# Exploring a nanobody interface with an Hpt domain

The surface this nanobody covers on its target, a bacterial Hpt domain protein, is mostly helical and includes a short loop. It mixes hydrophobic side chains with acidic ones.

Target: MNFNEMAETIGLDEQDFREMAELFVSVGVADLDKLREAYANRNCQGVVMSAHSLKGASANLGFNDIYEIARRVEADARAQKLDGAGEAIGELERKLAGISAALGHH

Starting nanobody: QVQLVESGGGLVQAGGSLRLSCAASGYTSNTRIFGWFRQAPGKEREGVAAMFVRNGGVLYADSVKGRFTISRDKGKNTVYLQMDSLKPEDTATYYCAAYLSSGDRSSSAQWGQGTQVTVSS

Folding the sequences together gives this model.
Amino acid sequence: MNFNEMAETIGLDEQDFREMAELFVSVGVADLDKLREAYANRNCQGVVMSAHSLKGASANLGFNDIYEIARRVEADARAQKLDGAGEAIGELERKLAGISAALGHH
Amino acid sequence: QVQLVESGGGLVQAGGSLRLSCAASGYTSNTRIFGWFRQAPGKEREGVAAMFVRNGGVLYADSVKGRFTISRDKGKNTVYLQMDSLKPEDTATYYCAAYLSSGDRSSSAQWGQGTQVTVSS
């Protein structure tokens, strides 16, 4: 994880980027919880809304791998397909944990 | 250089509402993100909400999501934080921040002086 390169891409210095990344992890964990609950309830619209929120947040900070997973989950849920959402939730959880660890949290 | 002045803080009972304002003046065209942060006595400063200027995208800390809303009046160069369903744990000094383009090596977030919010039980 290279926060300096990511910060430069969106026009911030690294310290400012790290402050936004802290907020992003908090937002992302909450969105993932909502996505997990919607998935457990077979709520396709809830999955769409939660994935859309995570997609937007990740795009703004340049977390491209999270963006692509969220985009896929959103698109599938709009087509009423949840087959891959369980695996995607696990992948998103690991990636958010990775960002948190890179910020110095354990 | 941008200058930020917060207002709208005060004393309110739990369950109540306040709207914080952040008036931005000076050169604001290089601002990438507007943010609200808070700091309670003895605690580290924490992010509350952020708005990306480019597309209006917003982020909220989990502790305030669903209760707080960041918004912006572009015509008045003012950023707001609507705070509803306030809890005693929301008691803090609230700061507005503007995160500037890093084109200048010395550029960094600009901060207001803060406004106190106190939520009584």
């Amino acid at each position: 994880m290279n926060f300096n390169e990511m910060a430069e891409t969106i026009g911030l210095d690294e310290q400012d980027f790290r402050e936004m990344a802290e907020l992003f992890v908090s937002v992302g964990v909450a969105d993932l919880d909502k996505l997990r609950e919607a998935y457990a309830n077979r709520n396709c619209q809830g999955v769409v809304m939660s994935a859309h929120s995570l997609k937007g947040a990740s795009a703004n900070l340049g977390f491209n791998d999270i963006y692509e997973i969220a985009r896929r989950v959103e698109a599938d849920a709009r087509a009423q397909k949840l087959d891959g959402a369980g695996e995607a939730i696990g992948e998103l959880e690991r990636k958010l944990a990775g960002i948190s660890a890179a910020l110095g949290h354990h | 250089q941008v200058q930020l002045v917060e207002s709208g803080g005060g004393l309110v009972q739990a369950g109540g509402s306040l709207r914080l304002s952040c008036a931005a003046s000076g050169y604001t065209s290089n601002t990438r993100i507007f943010g609200w942060f808070r700091q309670a006595p003895g605690k580290e400063r924490e992010g509350v909400a952020a708005m990306f200027v480019r597309n209006g995208g917003v982020l909220y800390a989990d502790s305030v999501k669903g209760r707080f809303t960041i918004s912006r009046d572009k015509g008045k160069n003012t950023v707001y934080l609507q705070m509803d369903s306030l809890k005693p744990e929301d008691t803090a000094t609230y700061y507005c921040a503007a995160y500037l383009s890093s084109g200048d090596r010395s550029s960094s977030a600009q901060w207001g002086q803060g406004t106190q919010v106190t939520v009584s039980s």

All complexes here are modelled, and every binding outcome is a prediction from them, never a measurement. Replacements are always in the nanobody, and numbering is sequential along each chain. Each variant is built on and compared with the incumbent, the best design so far.

## 1. F52→I

Q: Is F52→I, in CDR2, likely to improve, impair or maintain binding?

A: It likely impairs it greatly. F52 rests against target N60 and L61, whereas the isoleucine variant cannot be docked reliably. A branched side chain may be a poor substitute for the flat ring.

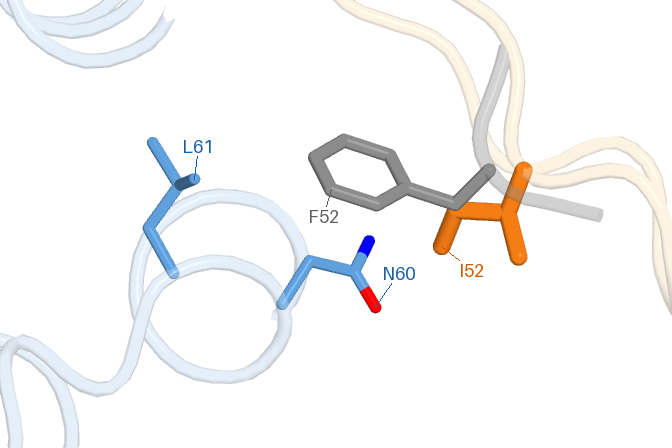
F52→I overlaid on the earlier pose near target N60 and L61, with the old side chain gray, the new orange and target residues blue. In every panel, a dashed line is a polar contact in that particular model; a bond that most other predictions lack is treated as absent in the text.

## 2. Y99→A

Q: Is Y99→A, in CDR3, predicted to weaken binding?

A: Yes, severely. Y99 lies against target D16 and M20 and hydrogen-bonds to E19. With alanine no dependable pose emerges, plausibly because a methyl group cannot cover that surface.

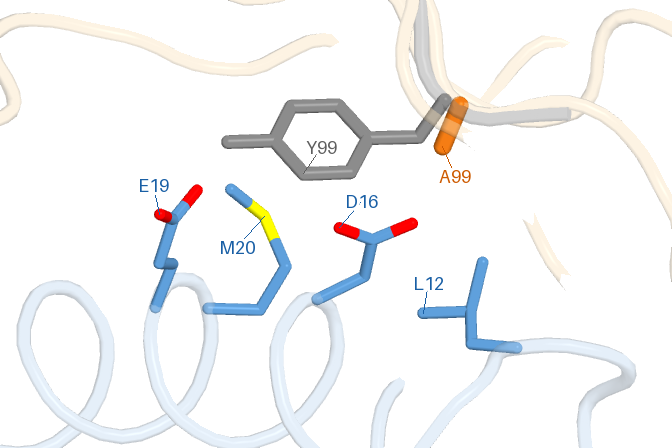
Y99→A overlaid on the earlier pose near target D16, E19 and M20.

## 3. S108→N

Q: True or false: S108→N, in CDR3, is expected to favor binding.

A: False; predicted binding is about the same. Serine grazes target D13 and D16, and asparagine only D16. Neither engages these acids firmly, and the starting design stays.

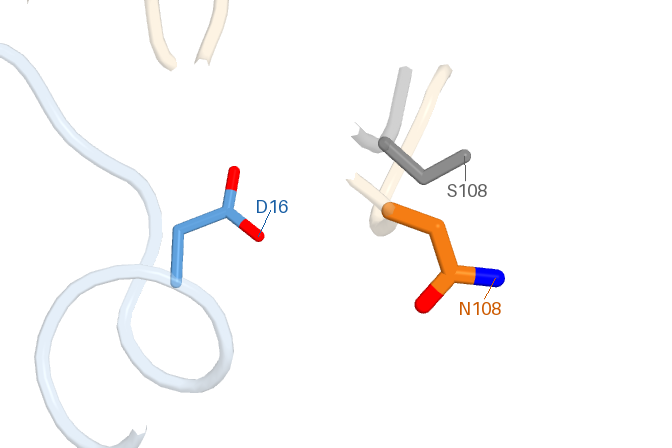
S108→N beside target D16.

## 4. S102→R and S107→G

Q: Is it correct that these CDR3 replacements outperform the incumbent in predicted binding?

A: Correct, and both are carried forward. R102 preserves serine's backbone-to-backbone hydrogen bond with target G11, lies along E8 and G11–D13, and hydrogen-bonds to N4 and the L12 backbone. G107 only brushes target D13 and D16. Arginine's reach and charge suit this acidic region, though its contribution is not isolated.

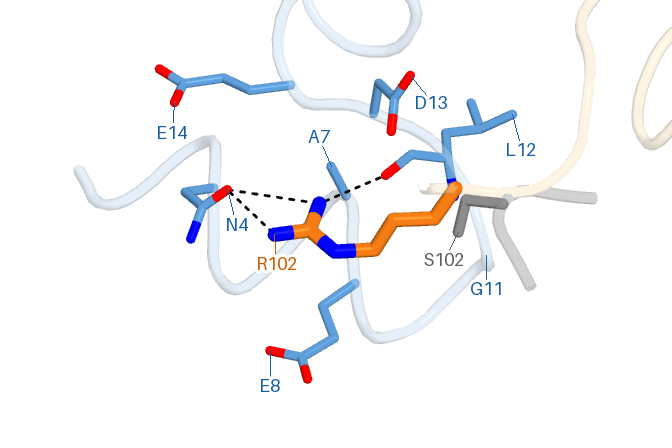
S102→R among target N4, E8, G11, L12 and D13.

## 5. S101→D and G103→P

Q: Will this CDR3 pair likely improve, impair or maintain binding?

A: It likely impairs it badly. S101 skims target G11, and the G103 backbone hydrogen-bonds to target D13; neither replacement holds a contact. Binder R32 also leaves target L12, although binder R45 gains a salt bridge to E19. Proline lacks a backbone NH and may distort the loop, but aspartate could share the blame.

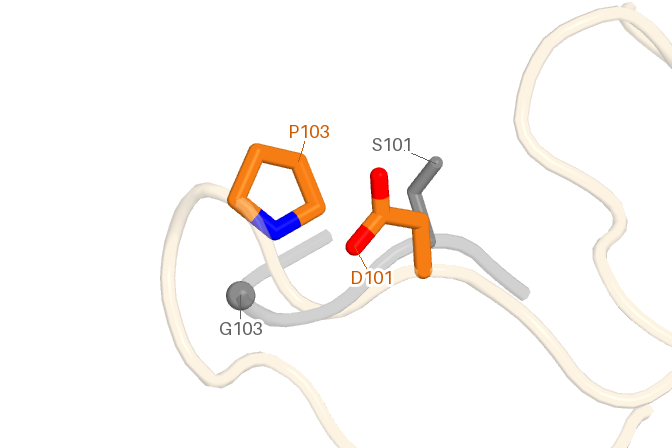
S101→D and G103→P, with no target residue near enough to draw.

## 6. R32→T, L100→M and S108→N

Q: Do these replacements in CDR1 and CDR3 weaken predicted binding?

A: Yes, they do. R32 leans on target L12, which the shorter threonine hardly reaches. M100 retains only a faint contact with target G11, and N108 drops the hydrogen bond serine now makes to target Q15. Binder R102 also loses target N4. New polar contacts elsewhere apparently fail to compensate, and no single cause is established.

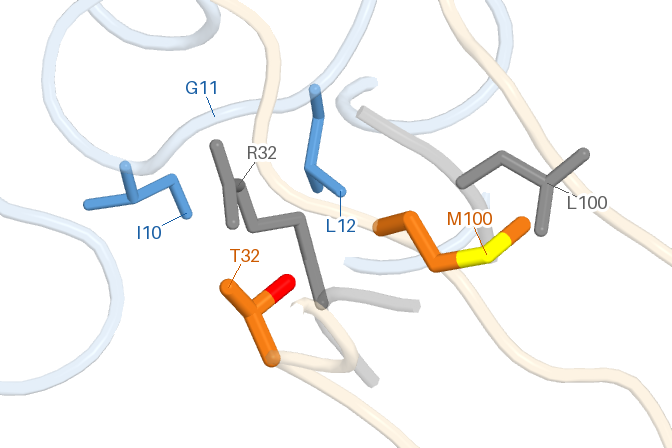
R32→T and L100→M near target I10, G11 and L12.

## 7. R102→K

Q: True or false: R102→K would favor binding in the model.

A: False; predicted binding holds level, and arginine stays. Lysine gives up hydrogen bonds to target N4 and L12, keeps the G11 backbone bond, and forms a salt bridge with E8. Either long, positive side chain seems to serve.

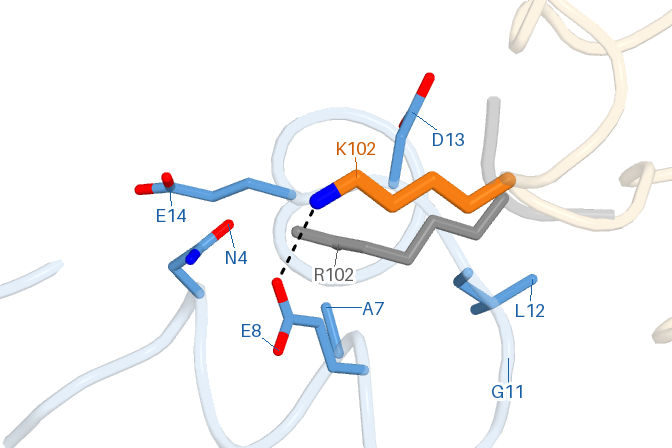
R102→K among target N4, E8, G11, L12 and D13.

## 8. R32→Q, F52→M and S108→N

Q: Is it correct that this combination beats the incumbent in predicted binding?

A: Incorrect; it falls far short. Q32 still meets target L12, but M52 keeps N60 while losing L61, and N108 trades the Q15 hydrogen bond for a glancing contact with D16. Given variant 1, the missing ring is a reasonable suspect, though unproven here.

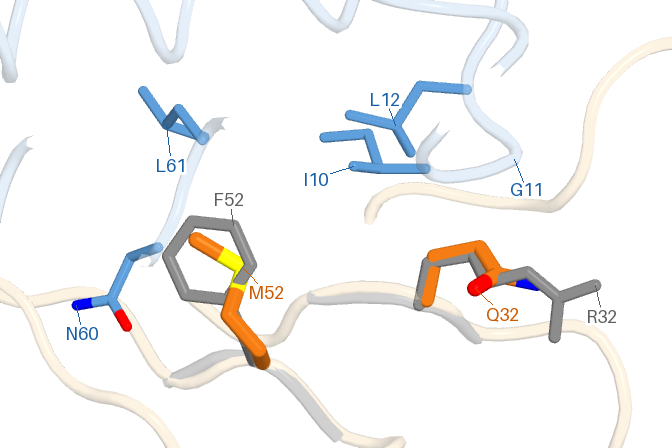
F52→M near target N60 and L61, and R32→Q near target I10, G11 and L12.

## 9. L100→P

Q: Is L100→P, in CDR3, likely to improve, impair or maintain binding?

A: It likely improves it, and P100 joins the incumbent. Both residues merely skim target G11, L12 and D16, so contacts do not explain the gain. Proline may steady a useful loop shape.

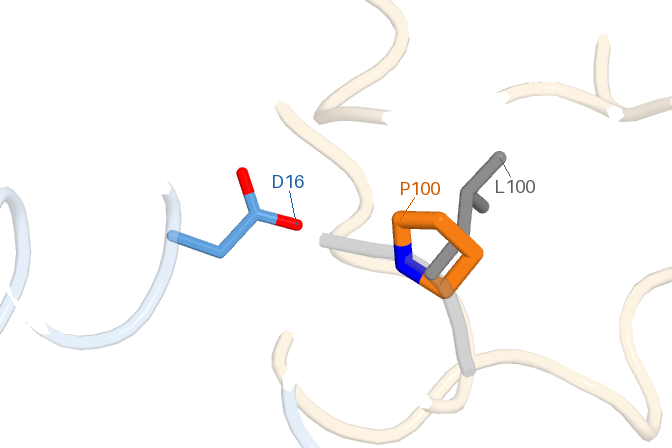
L100→P beside target D16.

## 10. Y99→F

Q: Is Y99→F expected to weaken binding?

A: No, it is predicted to strengthen it, and F99 is kept. The ring still covers target D16, E19 and M20, without the hydroxyl's bond to E19. That glutamate gains a salt bridge with binder R45 and contact with binder F37, while backbone bonds to target N60 and D13 disappear. The ring evidently matters more than its hydroxyl.

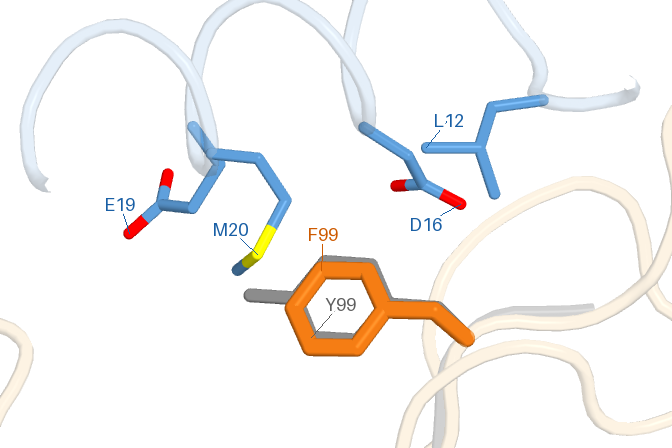
Y99→F against target D16, E19 and M20.

## 11. F52→I

Q: True or false: on the present incumbent, F52→I is expected to favor binding.

A: False; predicted binding drops sharply. Isoleucine touches target N60 but loses L61. Binder L59 picks up both, and binder V58 gains a backbone bond to N60, yet these apparently cannot stand in for phenylalanine.

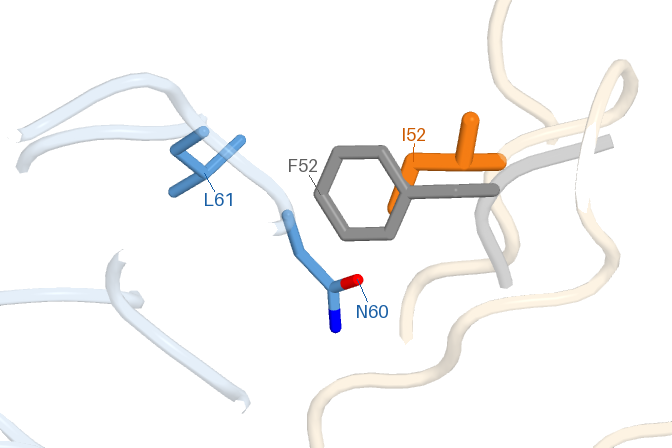
F52→I beside target N60 and L61.

## 12. S106→G

Q: Is it correct that S106→G, in CDR3, outperforms the incumbent in predicted binding?

A: Incorrect; the two are on par, and the replacement is set aside. Neither residue has a lasting hold on the target. Binder F37 loses contact with target E19 at no evident cost.

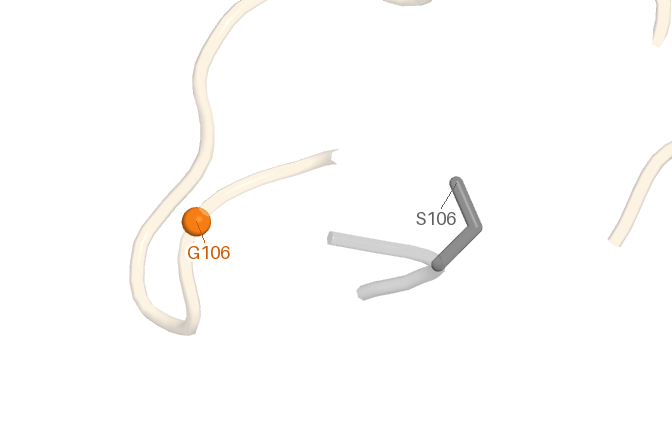
S106→G, with no target residue near enough to draw.

## 13. F99→W and G107→E

Q: Are these CDR3 replacements likely to improve, impair or maintain binding?

A: They likely impair it greatly. The incumbent sets F99 against target D16, E19 and M20, with G107 near D13, but this variant has no trustworthy pose. Tryptophan may be too bulky, glutamate may repel the target's acids, or both.

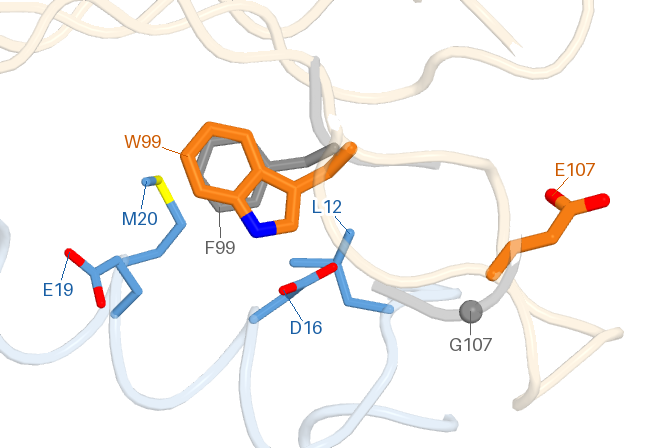
F99→W and G107→E overlaid on the earlier pose near target D16, E19 and M20.

## 14. S106→G, S108→K and A109→S

Q: Does this CDR3 trio weaken predicted binding?

A: No, it strengthens it, and all three are adopted. Where S108 only grazed the target, K108 forms a salt bridge with D13. S109 keeps alanine's backbone bond to target D16 and adds another hydrogen bond to it. Binder R32 gains a bond to the target I10 backbone and binder W111 meets E19, while R102 leaves E8. G106 makes no steady contact and was neutral alone, so the gain probably involves K108, S109 or both.

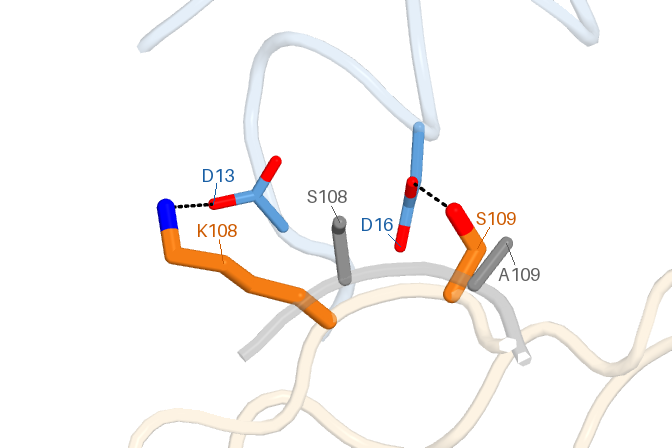
S108→K and A109→S beside target D13 and D16.

## 15. F52→L and F99→R

Q: True or false: these replacements in CDR2 and CDR3 would favor binding in the model.

A: False; predicted binding is far poorer. The rings against target N60/L61 and D16/E19/M20 are both removed, and no credible pose remains. Arginine's charge might seem apt near those acids, but its own effect cannot be separated from leucine's.

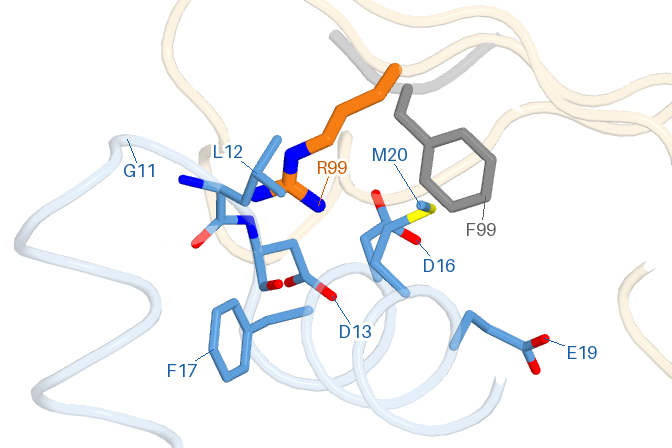
F99→R overlaid on the earlier pose near target D16, E19 and M20.

## 16. S101→E

Q: Is it correct that S101→E, in CDR3, surpasses the incumbent in predicted binding?

A: Incorrect; it is about equal, and serine stays. Both residues just brush target G11. Binder R102 regains target E8, while binder K108 loses its D13 salt bridge. Tolerance of an acid here hints that proline was the larger problem in variant 5.

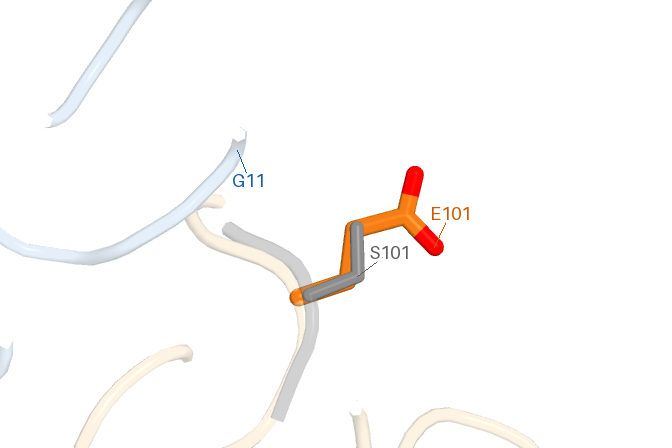
S101→E beside target G11.

## The resulting design

Variant 14 is the best overall, with a confidently modelled interface and far better predicted binding than the start. It carries Y99→F, L100→P, S102→R, S106→G, S107→G, S108→K and A109→S.

Final nanobody: QVQLVESGGGLVQAGGSLRLSCAASGYTSNTRIFGWFRQAPGKEREGVAAMFVRNGGVLYADSVKGRFTISRDKGKNTVYLQMDSLKPEDTATYYCAAFPSRGDRGGKSQWGQGTQVTVSS

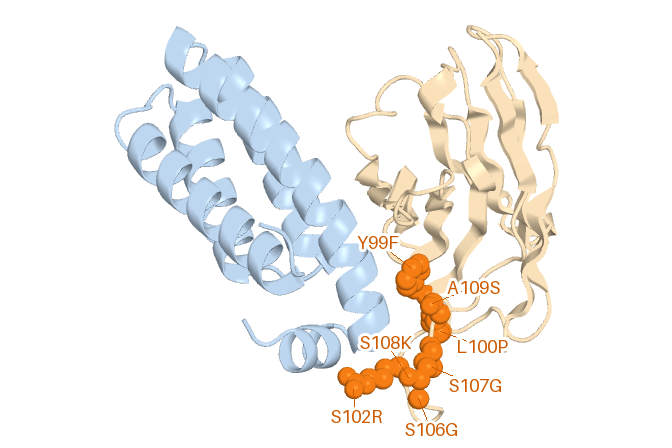
The final complex, with the target pale blue, the nanobody pale orange and changed side chains as orange spheres.

## What this target wants

The predictions favor phenylalanine at two binder positions: 52, against target N60 and L61, and 99, against D16, E19 and M20. Tyrosine also serves at 99, though less well.

Around the target's acidic loop, they favor arginine or lysine at binder 102, with its backbone bonded to G11, and proline at 100. K108 facing target D13 and S109 facing D16 are favored in combination.

The modelled interface also retains binder I33 against target M20, L59 against L23 and A57, hydrogen bonds from R32 to I10 and N55 to N60, and salt bridges from R45 to E19 and K65 to D31. None of these was tested by a lone replacement.

The predictions argue against giving up the ring at binder 52 or 99. They also caution against tryptophan at 99, proline at 103, glutamate at 107 and replacing R32, although each of these fared poorly only alongside other changes.